Scientist: The target is D,D-heptose 1,7-bisphosphate phosphatase from Verrucomicrobiota.

Target sequence: MTGKPAIFFDRDGTLIVETGYLHEPDKVELIPGAGEAVSRLAKDGFELFIVTNQAGIGRGYYTEEQMHATNSCVCEKFSNFGVTFRKIYFAPEAPNQPSRNRKPSPQMILDAQADFSINLKDSYMVGDKALDIECGNNAGVKMSVLVRTGYGQEHESQLSQVHQPFIVVDTLNEFANIALDKAK

Starting minibinder: MVEVLSVKLKKNGVVEVYYKLDGEERVIKFYPNDDSQSSLSAEVKKLSKEELEFLEKVADKVLDKYYK

Predicted starting complex, target first:
């Protein structure tokens, strides 16, 4: 009704290959087919966001500057598909530190809603972990989406008792097919 | 009381902590950057807060040794 539809993406294991605490830009590798899938969603008019936990910063494994360099590489690679992410939201705190943003908190999604007038009821949260589903559900998105890339296949079993609807797909391309082909 | 049996750091950054609780062998997994446990996890629900914090601390030691 009011506001723009959006897709909120986890970064690691969803958009790019998960390598464990990735902080070297030259190691960034897109998930096969991700560029094409996200490009299709952008062309349909979705605002695109990344919402990422980056606990490696708080743990002291890499710096915020290294994260920004890695994120710039991600954005550059997606730009080759005509994709622009409106903003990247992150949570730098270690798990034992207080955090405003760290998923499953919905706060990064709620910030995007306020910053860019996003309509969450027309929006999706897409990730490869159970906490991404919880994050989207906590925010009140239209649908939370688990991809089986990254850790998604093994996290699927953690969702067996979830009462709120979510969908599971093998790849971002399958999600794009579902999001763009609504029972017309 | 939990008893740690072994700890593995996998190539993909996942830490697996194998432990014994009430005579049963179990495993808990900690995922890179997203190593807070989901409230949706049935395995986490079987642990007290103190037991979970202990297992988290065990995983932290392995991660710090490798990445720091």
């Amino acid at each position: 009704m009011t506001g723009k539809p959006a897709i909120f993406f986890d970064r690691d294991g969803t958009l790019i290959v998960e390598t464990g605490y990735l902080h070297e830009p030259d190691k960034v590798e897109l998930i096969p087919g991700a560029g094409e899938a996200v490009s299709r969603l952008a062309k349909d008019g979705f605002e695109l966001f990344i919402v990422t936990n980056q606990a490696g910063i708080g743990r002291g494994y890499y710096t915020e500057e290294q994260m920004h360099a890695t994120n710039s590489c991600v954005c550059e690679k997606f730009s080759n598909f005509g994709v622009t992410f409106r903003k990247i939201y992150f949570a730098p705190e270690a798990p034992n530190q207080p955090s405003r943003n760290r998923k499953p908190s919905p706060q990064m999604i709620l910030d995007a809603q306020a910053d860019f007038s996003i309509n969450l009821k027309d929006s999706y949260m897409v990730g490869d972990k159970a906490l991404d589903i919880e994050c989207g559900n906590n925010a009140g998105v239209k649908m939370s989406v688990l991809v089986r890339t990254g850790y998604g296949q093994e996290h699927e079993s953690q969702l067996s008792q979830v009462h709120q609807p979510f969908i599971v797909v093998d790849t971002l391309n399958e999600f794009a097919n579902i999001a763009l082909d609504k029972a017309k | 009381m939990v008893e740690v049996l072994s700890v593995k750091l996998k190539k993909n950054g996942v830490v697996e902590v194998y432990y014994k609780l009430d005579g049963e062998e179990r495993v808990i997994k900690f995922y890179p950057n997203d190593d807070s446990q989901s409230s949706l996890s049935a395995e986490v629900k079987k642990l007290s807060k103190e037991e979970l914090e202990f297992l988290e601390k065990v995983a932290d030691k392995v991660l710090d040794k490798y990445y720091k």

Colleague: Every structure and binding outcome here is computed rather than measured.

Scientist: What happens when the binder takes P32S, D64L and Y67M?

Colleague: Computed binding drops sharply, and no reliable complex emerges. In the starting design, loop residue P32 rests against the target's G20, Y21 and Y151. On the second helix, D64 hydrogen-bonds to the target's Y61, while Y67 lies against Y21 and Y61. Losing both rings and a hydrogen-bond acceptor plausibly spoils the fit to these tyrosines.

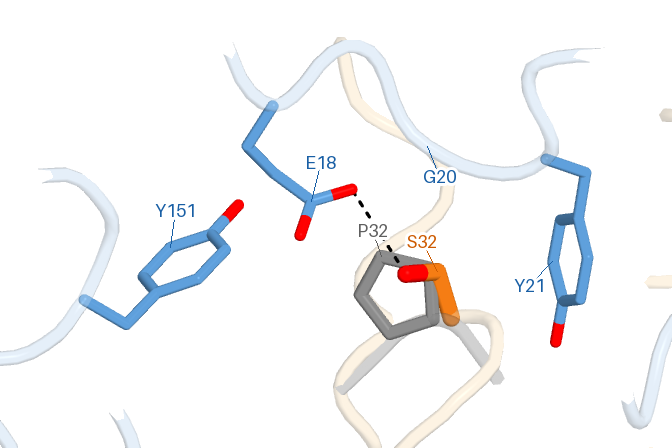
P32S is shown near E18, G20, Y21 and Y151, with the old side chain gray, the new one orange and target residues blue. The close-ups each come from a single predicted structure, whose polar contacts are dashed; the text counts only contacts that most of the models share.

Scientist: How about F30Q, S36M and A42K?

Colleague: That mutant ranks higher and becomes the current lead. Q30, on the third strand, only grazes the target's R59. M36 gives up serine's hydrogen bond to the target's R102, and K42 makes no lasting contact. The loop also shifts: binder P32 and N33 gain backbone hydrogen bonds to K129 and Y21, respectively. N33 now nestles against A55, losing its packing with Y21 and Q54 and its bond to G56. That reseating may help, though no single edit can be credited.

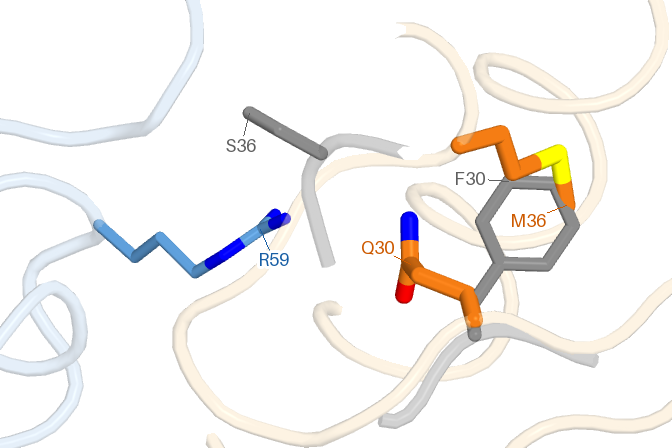
S36M and F30Q appear with target R59, the old binder overlaid on the new pose.

Scientist: What do N12P, D34L, S39G and K42P do to that lead?

Colleague: They are strongly disfavored by the calculation, which finds no convincing placement. Leucine cannot keep D34's salt bridge to the target's K129, and glycine lacks the hydroxyl of S39, a residue that hydrogen-bonds to the target's Q158. The prolines could disturb N12's backbone bond to the target's Y151 and bend the binder's first helix.

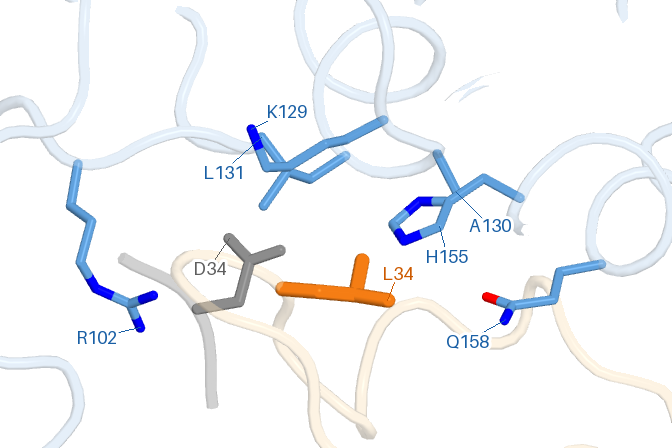
D34L is shown with target R102, K129, L131 and Q158.

Scientist: And Q30L, N33D, L40I and S41A?

Colleague: The mutant comes out far behind in the prediction. Binder N33 had engaged the target's Y21, N53, A55 and R102, whereas D33 touches only N53. Aspartate adds a charge and cannot donate a side-chain hydrogen bond, which may explain that retreat. I40 and A41 lose their hold on the target's Q158, and I40 also leaves E134. L30 makes no stable contact.

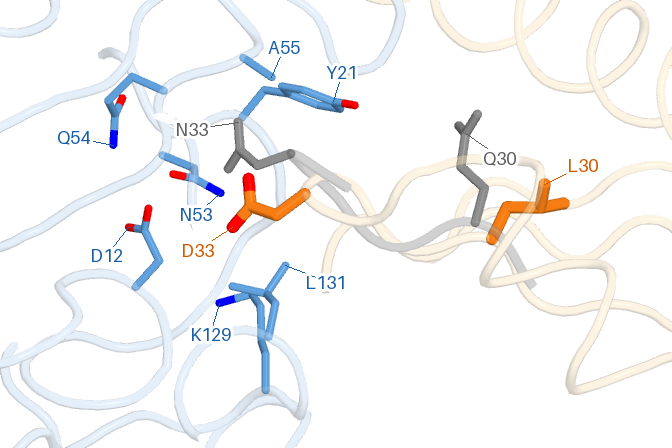
N33D and Q30L are shown with target Y21, N53, A55 and K129.

Scientist: Suppose L40I and S41A come with S38I and K68Q.

Colleague: Computed binding falls steeply, leaving the pose uncertain. Binder S38 only brushes the target's E134, but L40 packs against it and Q158, and isoleucine's branching near the backbone may fit poorly. The terminal K68 lies against the target's Y61 and hydrogen-bonds to R59's backbone, a reach that shorter glutamine may lack.

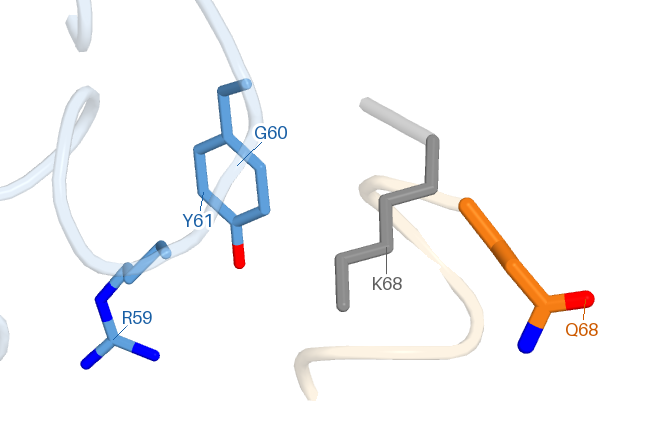
K68Q appears with target R59, G60 and Y61, overlaid on the earlier pose.

Scientist: Where do K29E, Y31F, D34G and L40F land?

Colleague: They rank far lower, without a trustworthy complex. Binder K29 forms a salt bridge with the target's E154, so glutamate would put like charges together. Y31 hydrogen-bonds to that same E154, and phenylalanine has no hydroxyl to offer. Glycine removes D34's charge pairing with the target's K129, while F40 may crowd leucine's site.

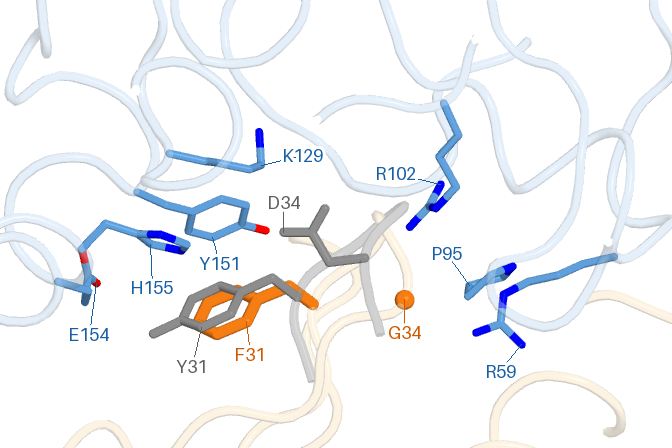
Y31F and D34G are shown with target K129, Y151, E154 and H155.

Scientist: What about P32M, K45Y and D64M?

Colleague: The calculation heavily disfavors them and cannot place the binder with confidence. Methionine, like serine earlier, lacks the ring that probably shapes the loop at P32 against the target's Y21 and Y151. It is also a poor substitute for D64 as a hydrogen-bond partner of the target's Y61. Binder K45 has only a glancing contact with Q161 in this lead.

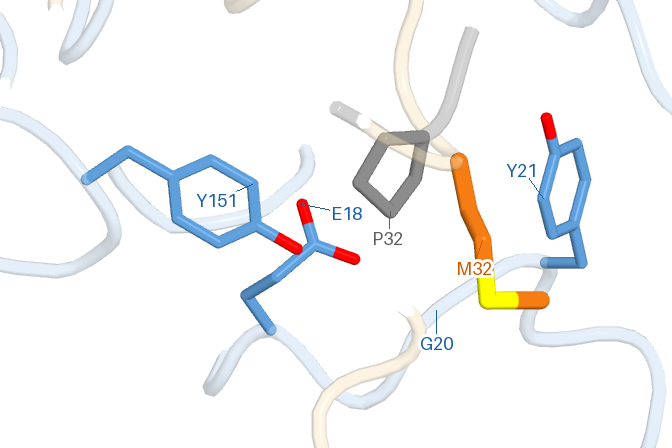
P32M appears with target G20, Y21 and Y151, overlaid on the earlier pose.

Scientist: How does M36I fare with F54Y, K57E and K61E?

Colleague: Computed binding goes down. None of these binder positions, one in the loop and the rest on the second helix, holds a contact with the target before or after, so contacts don't explain it.

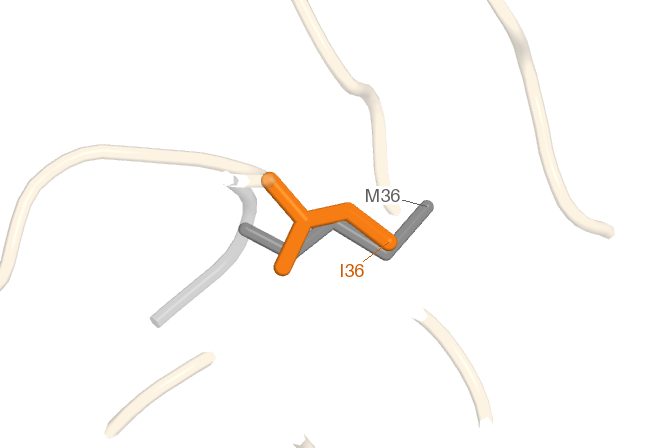
M36I is shown, with no target residue close enough to draw.

Scientist: What is the call on Q30L, N33G, E56K and L63P?

Colleague: That mutant ranks much lower, and its docking is unresolved. Glycine removes the N33 side chain that fits against the target's N53 and A55. Binder L63 leans on the target's Y21 and Y61, and proline would likely kink its helix. Q30 and E56 had little or no contact to lose.

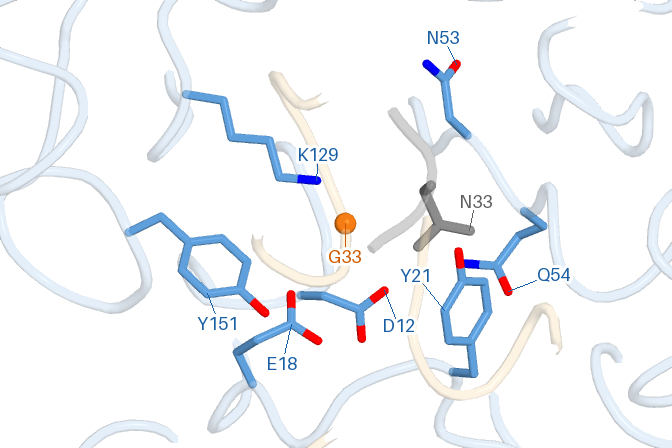
N33G appears with target Y21, N53 and Q54, overlaid on the earlier pose.

Scientist: And S6D, K20I, E53D and V58A?

Colleague: This mutant comes out ahead in the prediction and becomes the current lead. Binder positions 6 and 20 sit on the first two strands, and 53 and 58 on the second helix. All stay clear of the target, so contacts give no explanation, although an effect on the binder's own fold is possible.

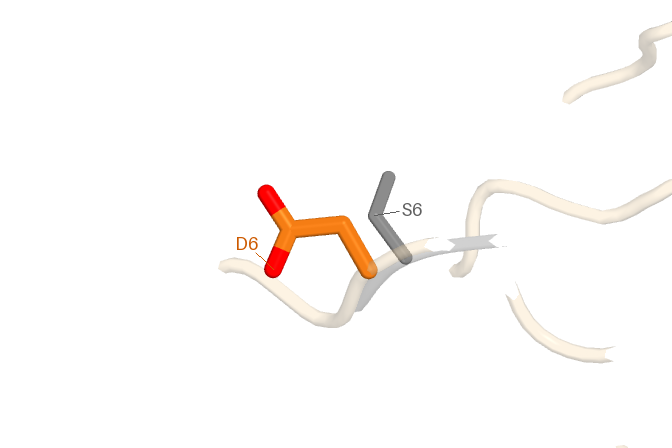
S6D is shown, with no target residue within drawing range.

Scientist: From there, what do Q30K, L63M, D64S and K68N give?

Colleague: They give a large drop in computed binding. Binder K30 brings a positive charge near the target's R59. M63 still packs against the target's Y21 and Y61, but S64 merely skims Y61 where aspartate hydrogen-bonded, and N68 lets go of both R59 and Y61. Repulsion and shorter side chains probably outweigh the packing that binder N12 gains with Y151.

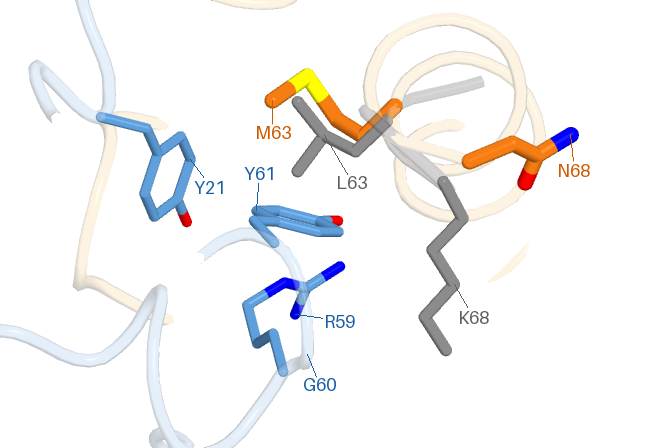
L63M and K68N are shown with target Y21, R59, G60 and Y61.

Scientist: How do G13V, S39N and D60L compare?

Colleague: They fall well behind in the prediction, with no dependable pose. Binder G13, on the second strand, sits just beside the target's T19, G20 and Y151, where valine may not fit. Leucine cannot replace D60's salt bridge to the target's R59. Binder S39 now only brushes Q158.

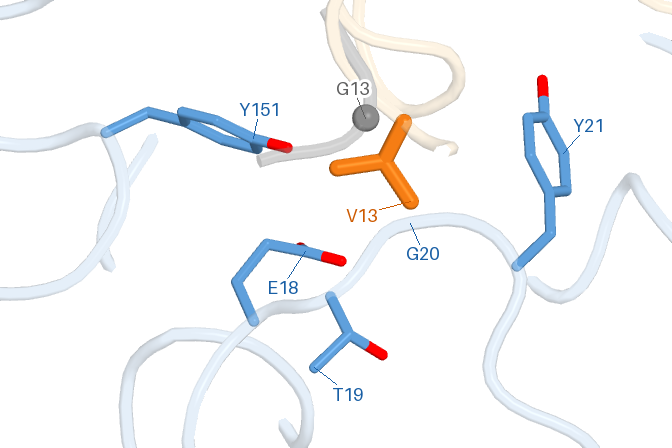
G13V appears with target T19, G20 and Y151, overlaid on the earlier pose.

Scientist: What about Y31F, D35I, L40V and Y67W?

Colleague: The ranking is far lower, and the binding mode is unclear. F31 again lacks a hydroxyl for the target's E154, while V40 is shorter than the leucine that reaches E134 and Q158. Binder Y67 hydrogen-bonds to the backbone of the target's G20, which bulkier tryptophan may not reproduce. Binder D35 rests against P95, and isoleucine's effect there is unknown.

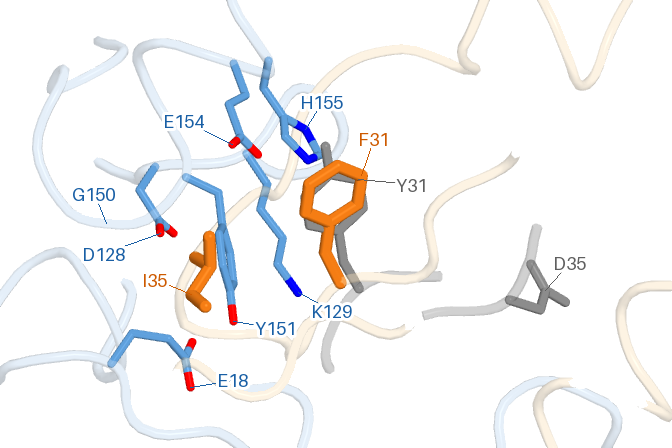
Y31F and D35I appear with target K129, Y151, E154 and H155, overlaid on the earlier pose.

Scientist: And K29R, N33S, D60K and Y67W?

Colleague: They are strongly disfavored by the calculation, and no credible complex forms. D60K would turn attraction to the target's R59 into repulsion. Serine may be too short for N33's hydrogen bonds to the backbone of the target's N53 and A55. R29 keeps its charge, while W67 again removes the tyrosine hydroxyl.

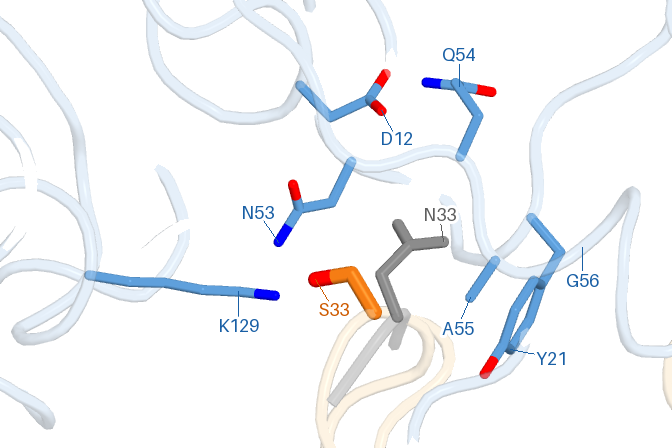
N33S appears with target Y21, N53 and A55, overlaid on the earlier pose.

Scientist: What happens with K29R, D64F and K68I?

Colleague: Computed binding goes down steeply, again without a settled pose. Neither F64 nor I68 has a polar side chain to maintain the hydrogen bonds to the target's Y61 and R59. Arginine could in principle still pair with the target's E154, so K29R isn't necessarily responsible.

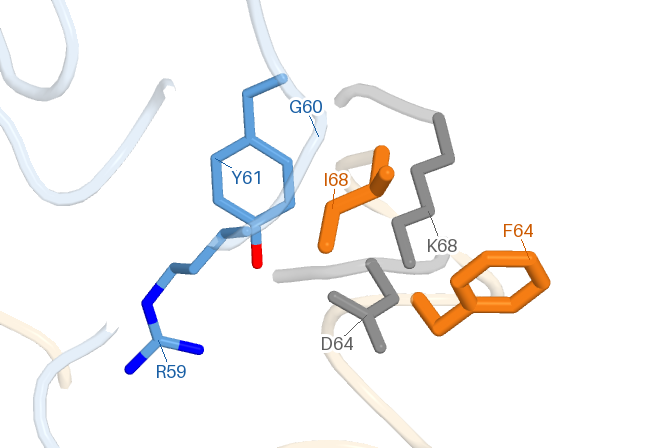
K68I and D64F appear with target R59, G60 and Y61, overlaid on the earlier pose.

Scientist: Which design is best overall?

Colleague: The one carrying F30Q, S36M and A42K together with S6D, K20I, E53D and V58A. It ranks far above the start, and its predicted interface is confident.

Final sequence: MVEVLDVKLKKNGVVEVYYILDGEERVIKQYPNDDMQSSLSKEVKKLSKEELDFLEKAADKVLDKYYK

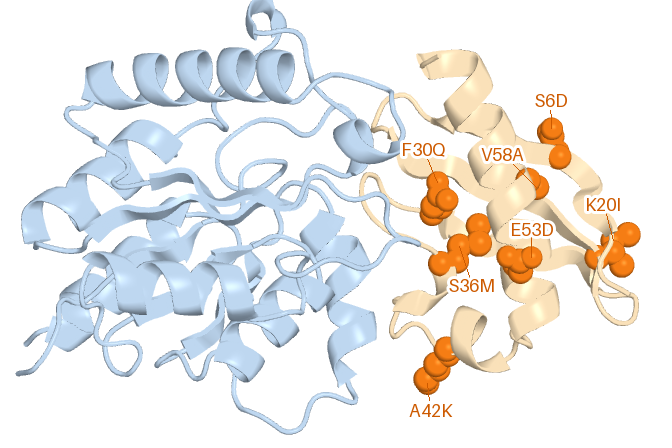
The whole final complex shows the target in pale blue, the binder in pale orange and the changed side chains as orange spheres.

Scientist: So what does this target want from a binder?

Colleague: The predictions favor a central loop with tyrosine at 31 for the target's Y151, E154 and H155, proline at 32 against Y21 and Y151, and asparagine at 33 for N53 and A55. Leucine at 40 suits E134 and Q158. They also favor complementary charges: binder K29, D34 and D60 facing the target's E154, K129 and R59. Around the target's Y61, binder L63 and Y67 supply packing, while D64 and a long K68 add hydrogen bonds.

Since edits always came in groups, each preference is an inference. The calculations argue against charge reversals, greasy replacements for hydrogen-bonding residues, prolines in helices and probably bulk at binder G13. Both predicted gains came from editing mostly peripheral positions while keeping these anchoring side chains.